Fitting a nanobody to an HPr domain

A phenylalanine on one of the target's helices lies among several binder side chains, with a methionine and an isoleucine nearby. The target is an HPr domain-containing protein from unclassified Caudoviricetes, and the binder is a nanobody of 118 residues. Every structure and binding effect described here is computed, not measured.

Target sequence: MTKYKIHFHTPEEVKAFVEFASQQNYDIDISLNHYTIDAKSIMGIFSLDLSKELIITFHCSDEEAKEFYENFQKLLDN

Starting nanobody: QVQLQESGGGLVQAGGSLRLSCAASGSSVGNNPMGWYRQAPGKEREFVAAISPSGLGLYADSVKGRFTISRDNAKNTVYLQMNSLKPEDTAVYYCAVLRLGESGFFYWGQGTQVTVSS

This is the structural model for those sequences.
């Protein structure tokens, strides 16, 4: 399992993340403190305090997680 | 513990408008995200719109620009304003709220039929 940090600044970033995460065959979780939710759920992400930095957990290889994170960052640049 | 009741559905001609309401009872939902989903005959339920506790809205691409989600926390109610309706919008529309526990739990309304005739 590979973990990354993320901070959502706009609801469009949340939507883009969920859309990209939903294309993947592996599970992805987002957590804040003791709460863990399915990263493929817009409603789940909206239940977390988005003013805080969140933790993404990828249930895949380190290479797959790195590719996801890098590709998502490129998506946000558009 | 939370009950959701949708209203405002009906039959409307293409290009028309409808406003859906979803009143929550049993407890306050002002600190919870709420949303609208829809299910057309022969299709899986699909996301339409969601609104955060602070009022930030998100929309499926198929409805963006035509639908607006809003909430009135004093009335414990969420709304969906649907403009420029198309026959493809025909579906049962479901209101949802997500309440946190260790794993979260969705509460769903009974649904309201929206039919858009051409």
């Amino acid at each position: 399992m590979t973990k990354y940090k993320i901070h959502f600044h706009t609801p469009e970033e949340v939507k883009a993340f969920v859309e990209f995460a939903s294309q993947q065959n592996y599970d992805i979780d987002i957590s804040l403190n003791h709460y863990t939710i399915d990263a493929k759920s817009i409603m789940g992400i909206f239940s977390l305090d988005l003013s805080k930095e969140l933790i993404i957990t990828f249930h895949c290889s380190d290479e797959e997680a790195k590719e996801f994170y890098e590709n998502f960052q490129k998506l946000l640049d558009n | 513990q939370v009950q959701l009741q949708e209203s405002g559905g009906g039959l409307v001609q293409a290009g028309g408008s409808l406003r859906l309401s979803c009143a929550a009872s049993g407890s306050s939902v002002g600190n919870n995200p709420m949303g609208w989903y829809r299910q057309a005959p022969g299709k899986e339920r699909e996301f339409v719109a969601a609104i955060s506790p602070s009022g930030l809205g998100l929309y499926a691409d198929s409805v963006k620009g035509r639908f607006t989600i809003s909430r009135d926390n004093a009335k414990n109610t969420v709304y969906l304003q649907m403009n420029s309706l198309k026959p493809e919008d025909t579906a049962v529309y479901y209101c949802a709220v997500l309440r946190l526990g260790e794993s979260g739990f969705f509460y769903w309304g009974q649904g309201t039929q929206v039919t858009v005739s051409s």

Numbering runs sequentially along each chain, without an antibody scheme. At the start, that phenylalanine, target Phe46, meets binder Pro33 in CDR1 and Ala50, Ser52 and Leu58 in CDR2. Target Met43 lies against binder Pro33 and the CDR3 residues Leu98 and Phe106, while target Lys15 forms a salt bridge with binder Asp61. All mutations are made in the binder.

Problem: Round 1 changes Gly35 to Ser and Ser52 to Asp. How does this variant fare against the starting design?

Solution: It is predicted to fare worse and is dropped. Gly35 in CDR1 grazes target Met43, and Ser52 rests on target Phe46, but the variant has no reliable pose. A charge beside the aromatic ring may be costly, though neither mutation is tested alone.

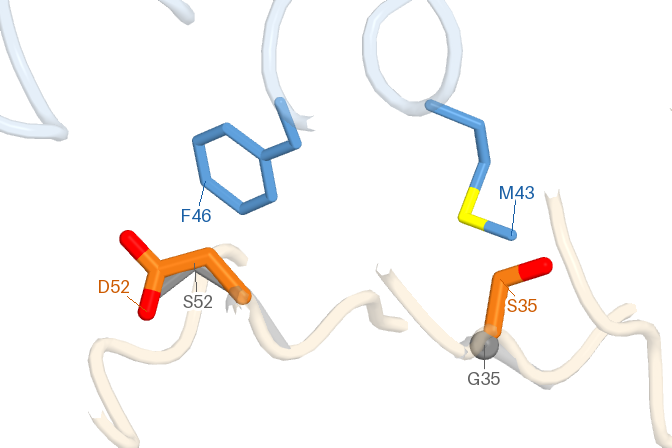
Ser52 to Asp and Gly35 to Ser, overlaid on the earlier pose near target Met43 and Phe46, with old side chains gray, new ones orange and target residues blue. In every panel, a dashed line is a polar contact in that particular model; the discussion ignores those that don't recur across predictions.

Problem: Round 2 changes Pro33 to Lys. How does it bind compared with the starting design?

Solution: It is predicted to bind more weakly, so proline stays. Pro33 contacts target Met43, Phe46 and Ser47, whereas the lysine variant cannot be placed with confidence. A long, charged chain probably suits this largely nonpolar patch poorly.

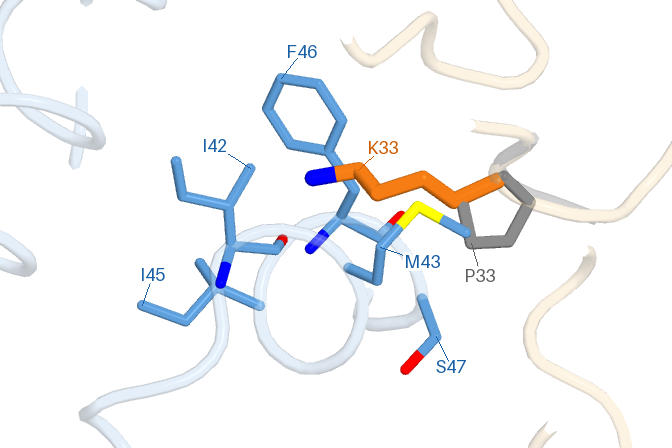
Pro33 to Lys, overlaid on the earlier pose near target Met43, Phe46 and Ser47.

Problem: Round 3 changes Pro33 to Ala and Gly57 to Thr. Would one anticipate weaker binding?

Solution: No, better binding is predicted, and both mutations carry forward. Ala33 keeps proline's contacts, Thr57 in CDR2 brushes target Phe46 as well as Pro11, and binder Tyr37 now reaches target Met43. The surfaces may settle together more closely, but neither mutation can be credited separately.

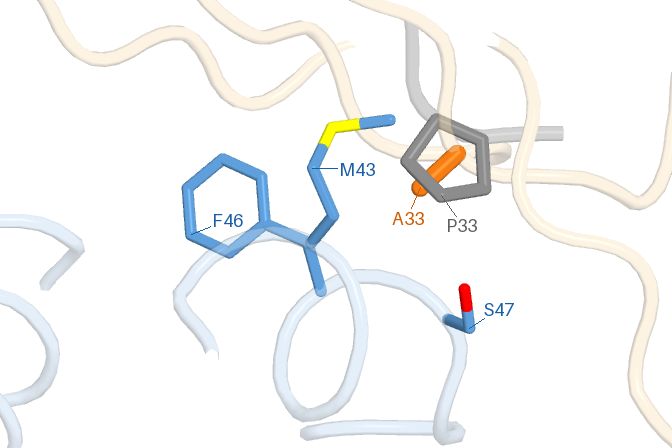
Pro33 to Ala, with target Met43, Phe46 and Ser47.

Problem: Round 4 changes Ala33 to Leu and Leu58 to Ile. How does it fare against the best design so far?

Solution: It fares far worse in the prediction and is discarded. No dependable pose remains. Leucine may overfill Ala33's space beside target Met43 and Phe46, or isoleucine's different branching may upset Leu58's fit against target Pro11, Lys15, Ile42 and Phe46.

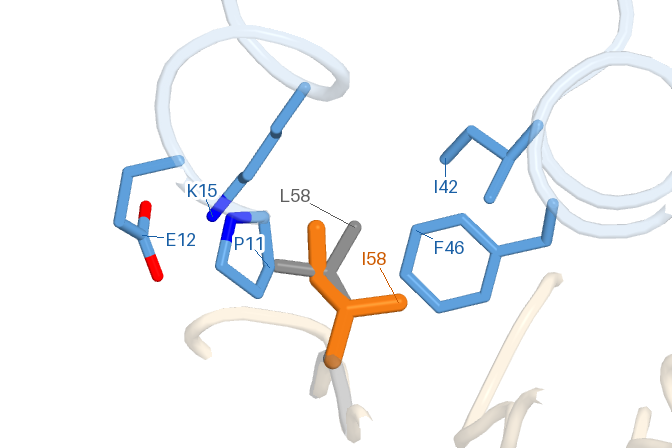
Leu58 to Ile, overlaid on the earlier pose near target Pro11, Lys15, Ile42 and Phe46.

Problem: Round 5 changes Ala33 to Leu, Leu98 to Gly, Leu100 to His and Phe106 to Asn. How does binding compare?

Solution: Computed binding is far weaker, and nothing is kept. The mutations remove nonpolar CDR3 side chains that cover target Met43, Gly44, Tyr35 and Ser47, while enlarging binder residue 33. Either could matter, and the new pose is too uncertain to tell.

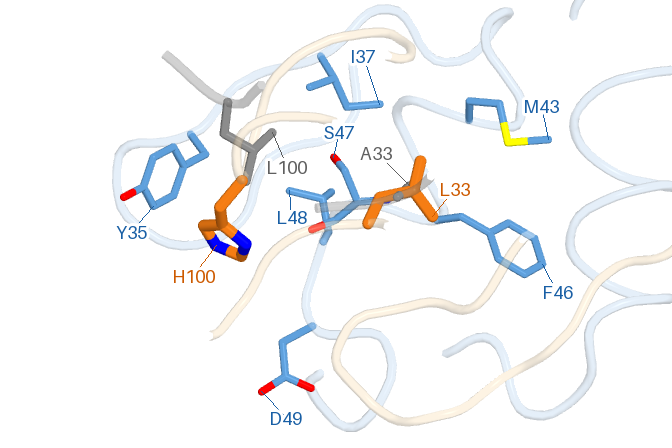
Ala33 to Leu and Leu100 to His, with target Tyr35, Met43, Phe46 and Ser47.

Problem: Round 6 changes Ala33 to Leu, Ser52 to Met, Tyr59 to Asn and Gly104 to Ser. Should one expect weaker binding?

Solution: Yes, far weaker binding is expected, and the set is dropped. Tyr59 and Gly104 only skim the target, while Ala33 and Ser52 both sit against its Phe46. Crowding at that ring is plausible, although no trustworthy pose confirms it.

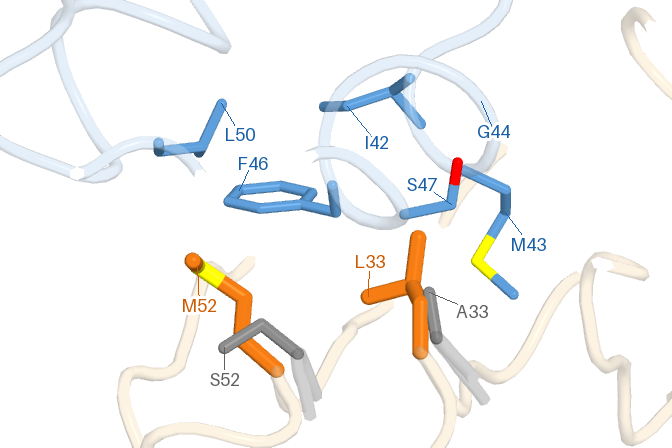
Ala33 to Leu and Ser52 to Met, with target Met43, Phe46 and Ser47.

Problem: Round 7 changes only Ser52 to Met. How does it fare?

Solution: It is modelled as faring far worse, so serine stays. This mutation alone leaves the binder without a clear pose. Methionine often suits aromatic neighbours, so the likely difficulty is too little room beside target Phe46.

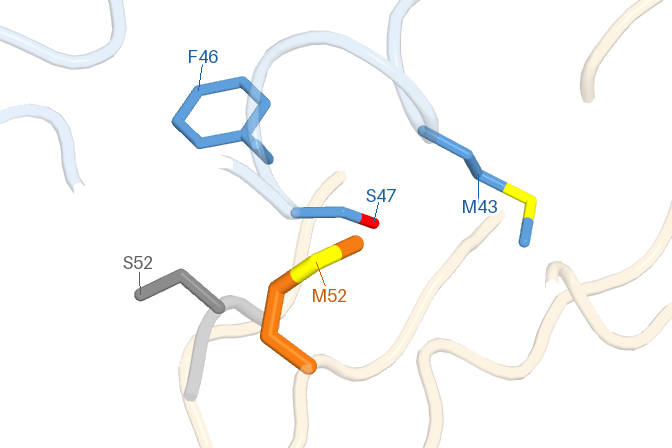
Ser52 to Met, with target Met43, Phe46 and Ser47.

Problem: Round 8 changes Ala33 to Trp, Ser52 to Leu, Leu58 to Tyr and Gly101 to Val. How does it bind?

Solution: It is predicted to bind far more weakly and is set aside. Binder positions 33, 52 and 58 all contact target Phe46 and all grow, while Gly101 only brushes target Tyr35. The variant has no convincing placement, perhaps because the ring's surroundings are overfilled.

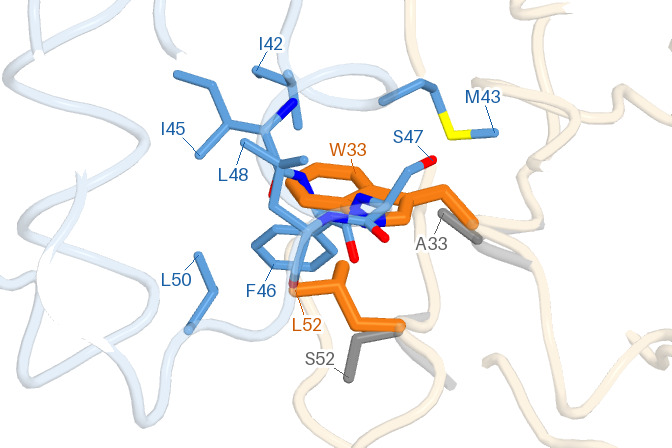
Ala33 to Trp and Ser52 to Leu, overlaid on the earlier pose near target Met43, Phe46 and Ser47.

Problem: Round 9 changes Leu98 to Ile. Would one anticipate weaker binding?

Solution: No, comparable binding is predicted, and leucine stays. Both isomers lie against target Met43 and Gly44, which suggests that this CDR3 position is indifferent to where the side chain branches.

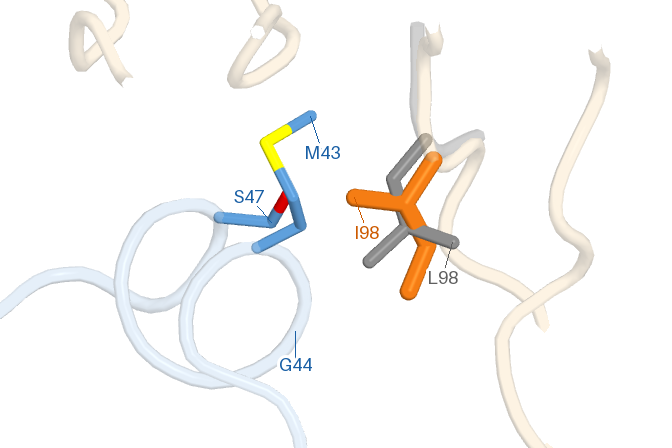
Leu98 to Ile, with target Met43, Gly44 and Ser47.

Problem: Round 10 changes Leu56 to Trp. How does it fare against the best design so far?

Solution: It is predicted to fare far better and carries forward. Leucine at this CDR2 position reaches only target Pro11. Tryptophan spreads across target Phe8, His9, Thr10, Pro11, Val14, Phe46 and Leu50, and binder Leu58 also gains Val14. The broad indole ring appears to fill a largely nonpolar hollow that leucine leaves open.

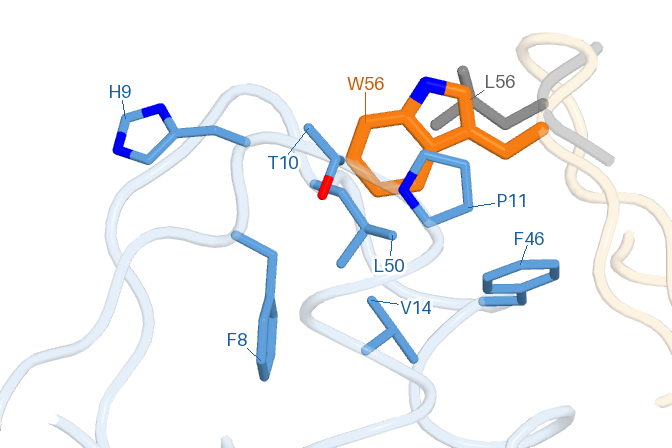
Leu56 to Trp, with target Phe8, His9, Thr10, Pro11, Val14, Phe46 and Leu50.

Problem: Round 11 changes Ser52 to Met and Leu98 to Ile. How does binding compare with the Trp56 design?

Solution: Modelled binding is far weaker, and both are dropped. The original residues touch target Phe46 and Met43 respectively, while the variant lacks a reliable pose. Rounds 7 and 9 point to methionine as the cause, and Trp56 does not appear to compensate.

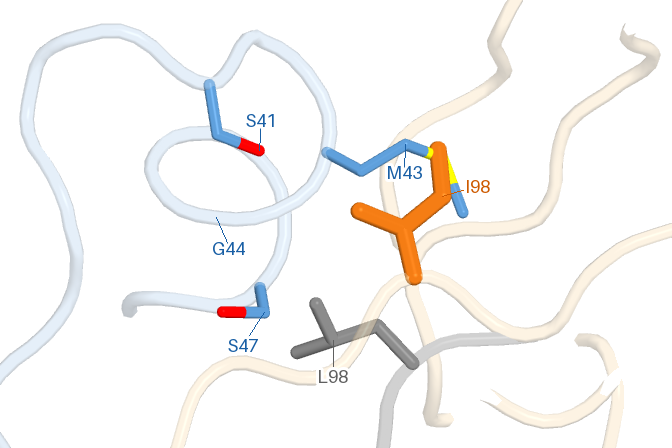
Leu98 to Ile, overlaid on the earlier pose near target Met43 and Gly44.

Problem: Round 12 changes Gly35 to Val and Ala50 to Phe. Should one expect weaker binding?

Solution: Yes, far weaker binding is expected, so neither is kept. Gly35 lies just within reach of target Met43, and Ala50 sits against target Phe46. Larger side chains may hold the surfaces apart, but the pose is unresolved and their effects cannot be separated.

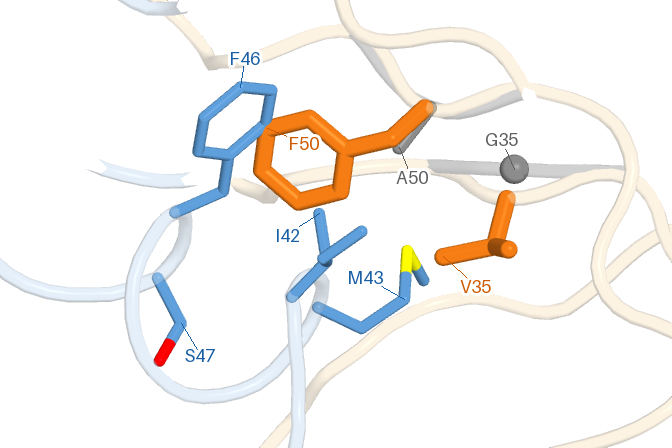
Ala50 to Phe and Gly35 to Val, overlaid on the earlier pose near target Ile42, Met43 and Phe46.

Problem: Round 13 changes Gly104 to Glu. How does it fare?

Solution: It fares about equally in the prediction, and glycine stays. This CDR3 residue goes from grazing target Thr36 and Ile37 to resting on Ile37 and hydrogen bonding with the backbone of target Asp38. The cost of taking water from glutamate may cancel that gain.

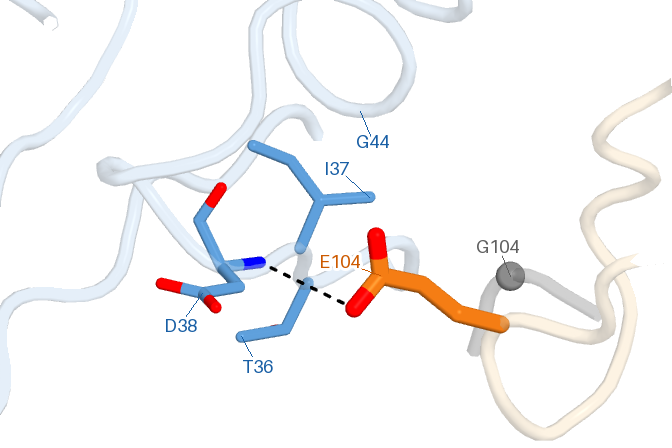
Gly104 to Glu, with target Thr36, Ile37 and Asp38.

Problem: Round 14 changes Leu58 to Ala and Ser103 to Glu. How does it bind?

Solution: It is predicted to bind much like the best design so far and is not adopted. Ala58 loses target Pro11, Val14 and Lys15 but keeps Ile42 and Phe46. Glu103 in CDR3 loses serine's faint touch on target Thr36. Leucine's full reach seems dispensable, unless the mutations offset each other.

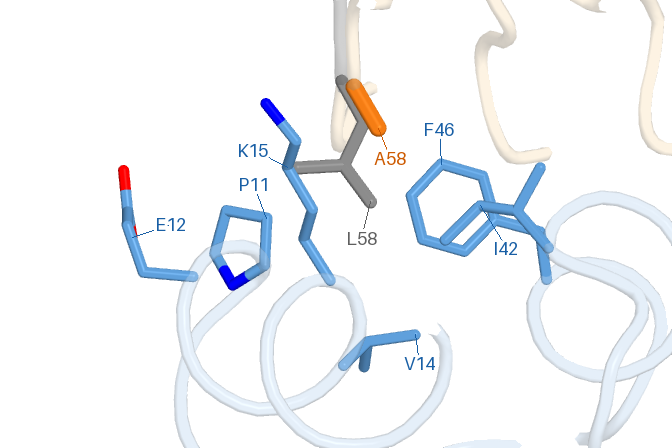
Leu58 to Ala, with target Pro11, Val14, Lys15, Ile42 and Phe46.

Problem: Round 15 changes Ala33 to Trp, Gly35 to Thr, Tyr59 to Glu and Leu98 to Phe. Would one anticipate weaker binding?

Solution: Yes, far weaker binding is predicted, and all are discarded. Binder positions 33, 35 and 98 border target Met43, and Tyr59 makes a backbone hydrogen bond to target Lys15. Added bulk around the methionine could explain why no credible pose emerges.

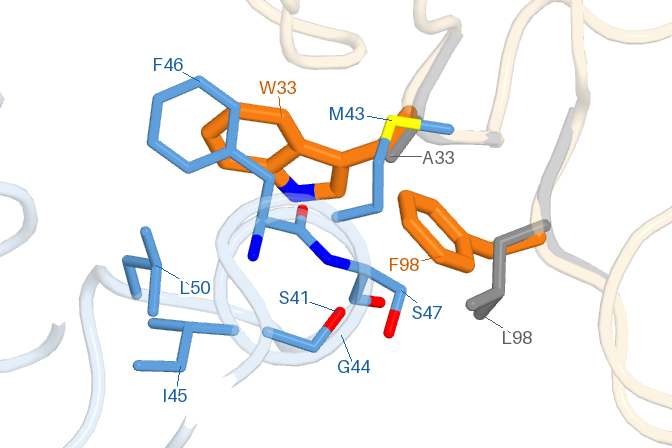
Ala33 to Trp and Leu98 to Phe, overlaid on the earlier pose near target Met43, Gly44 and Phe46.

Problem: Round 16 changes Ser52 to Asn, Leu58 to Val, Leu98 to Ala and Gly104 to Pro. How does it fare?

Solution: It is predicted to fare better, and all four carry forward. Asn52 stays on target Phe46, and Val58 keeps target Pro11, Ile42 and Phe46 while losing Val14 and Lys15. Ala98 only skims target Met43 and Ser47, and Pro104 makes no lasting contact. Meanwhile binder Leu100 gains target Leu48, and binder Phe105 gains target Gly44 and Ser47. CDR3 may be settling differently, though no single mutation can claim the improvement.

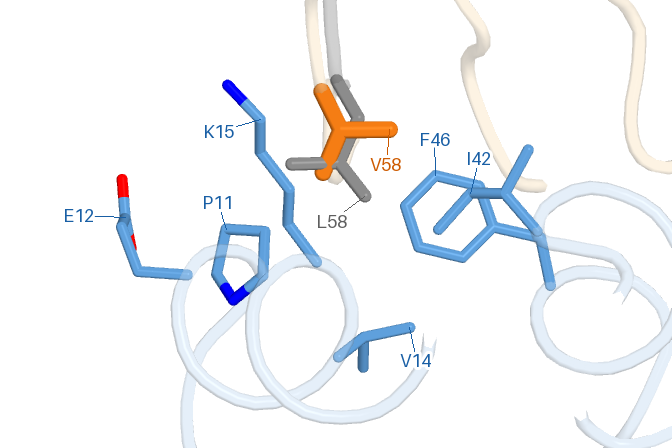
Leu58 to Val, with target Pro11, Val14, Lys15, Ile42 and Phe46.

Problem: Round 17 changes Ala33 to Val, Trp56 to Ile, Leu100 to Val and Gly101 to Lys. How does binding compare?

Solution: Computed binding is far weaker, and the set is dropped. Val33 adds target Met43 and Ser47, Val100 keeps leucine's partners, and Lys101 leans on target Tyr35. Ile56, however, retains only target Pro11, and binder Phe105 loses target Ser47. Given round 10, losing the indole probably outweighs the gains, which include a salt bridge from binder Lys64 to target Glu12.

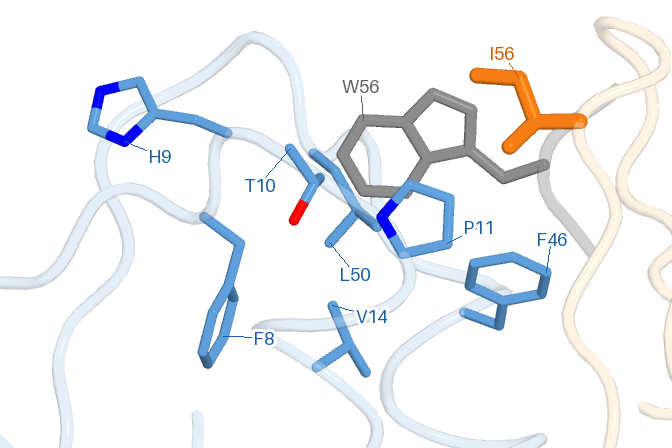
Trp56 to Ile, with target Phe8, Pro11, Val14, Phe46 and Leu50.

The best design overall comes from round 16 and is predicted to bind far better than the start. It carries Pro33 to Ala, Ser52 to Asn, Leu56 to Trp, Gly57 to Thr, Leu58 to Val, Leu98 to Ala and Gly104 to Pro.

Its sequence: QVQLQESGGGLVQAGGSLRLSCAASGSSVGNNAMGWYRQAPGKEREFVAAINPSGWTVYADSVKGRFTISRDNAKNTVYLQMNSLKPEDTAVYYCAVARLGESPFFYWGQGTQVTVSS

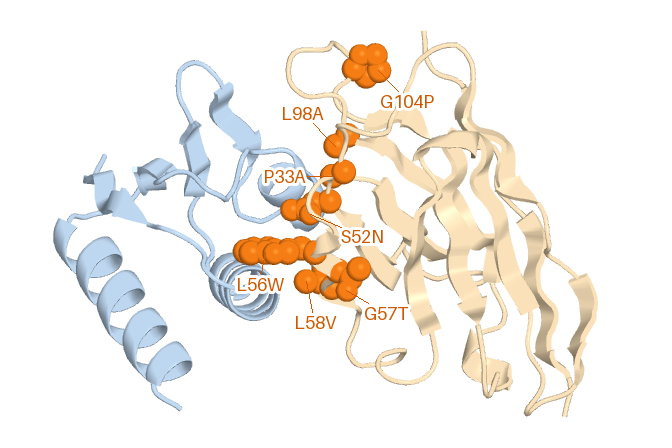
The whole final complex, with the target pale blue, the binder pale orange and side chains that differ from the start as orange spheres.

Against this target, the predictions favor a broad aromatic side chain at binder position 56, where tryptophan spans the surface from target Phe8 and Pro11 to Phe46 and Leu50. Elsewhere around Phe46 they favor compact binder residues: alanine at 33 and 50, serine or asparagine at 52, and a modest aliphatic chain at 58. The favored design also keeps nonpolar cover, with binder Tyr37 and Phe106 on target Met43, binder Phe47 on target Ile42, and binder Leu100 and Phe105 around target Ser47. Binder Tyr59 and Asp61 supply polar contacts to target Lys15, while binder positions 98 and 104 tolerate some variety.

The predictions disfavor lysine at binder position 33 and methionine at 52, each tested alone. On the less direct evidence of combined mutations, they also argue against leucine or tryptophan at 33, aspartate or leucine at 52, larger residues at 35 and 50, and stripping CDR3 of its nonpolar side chains.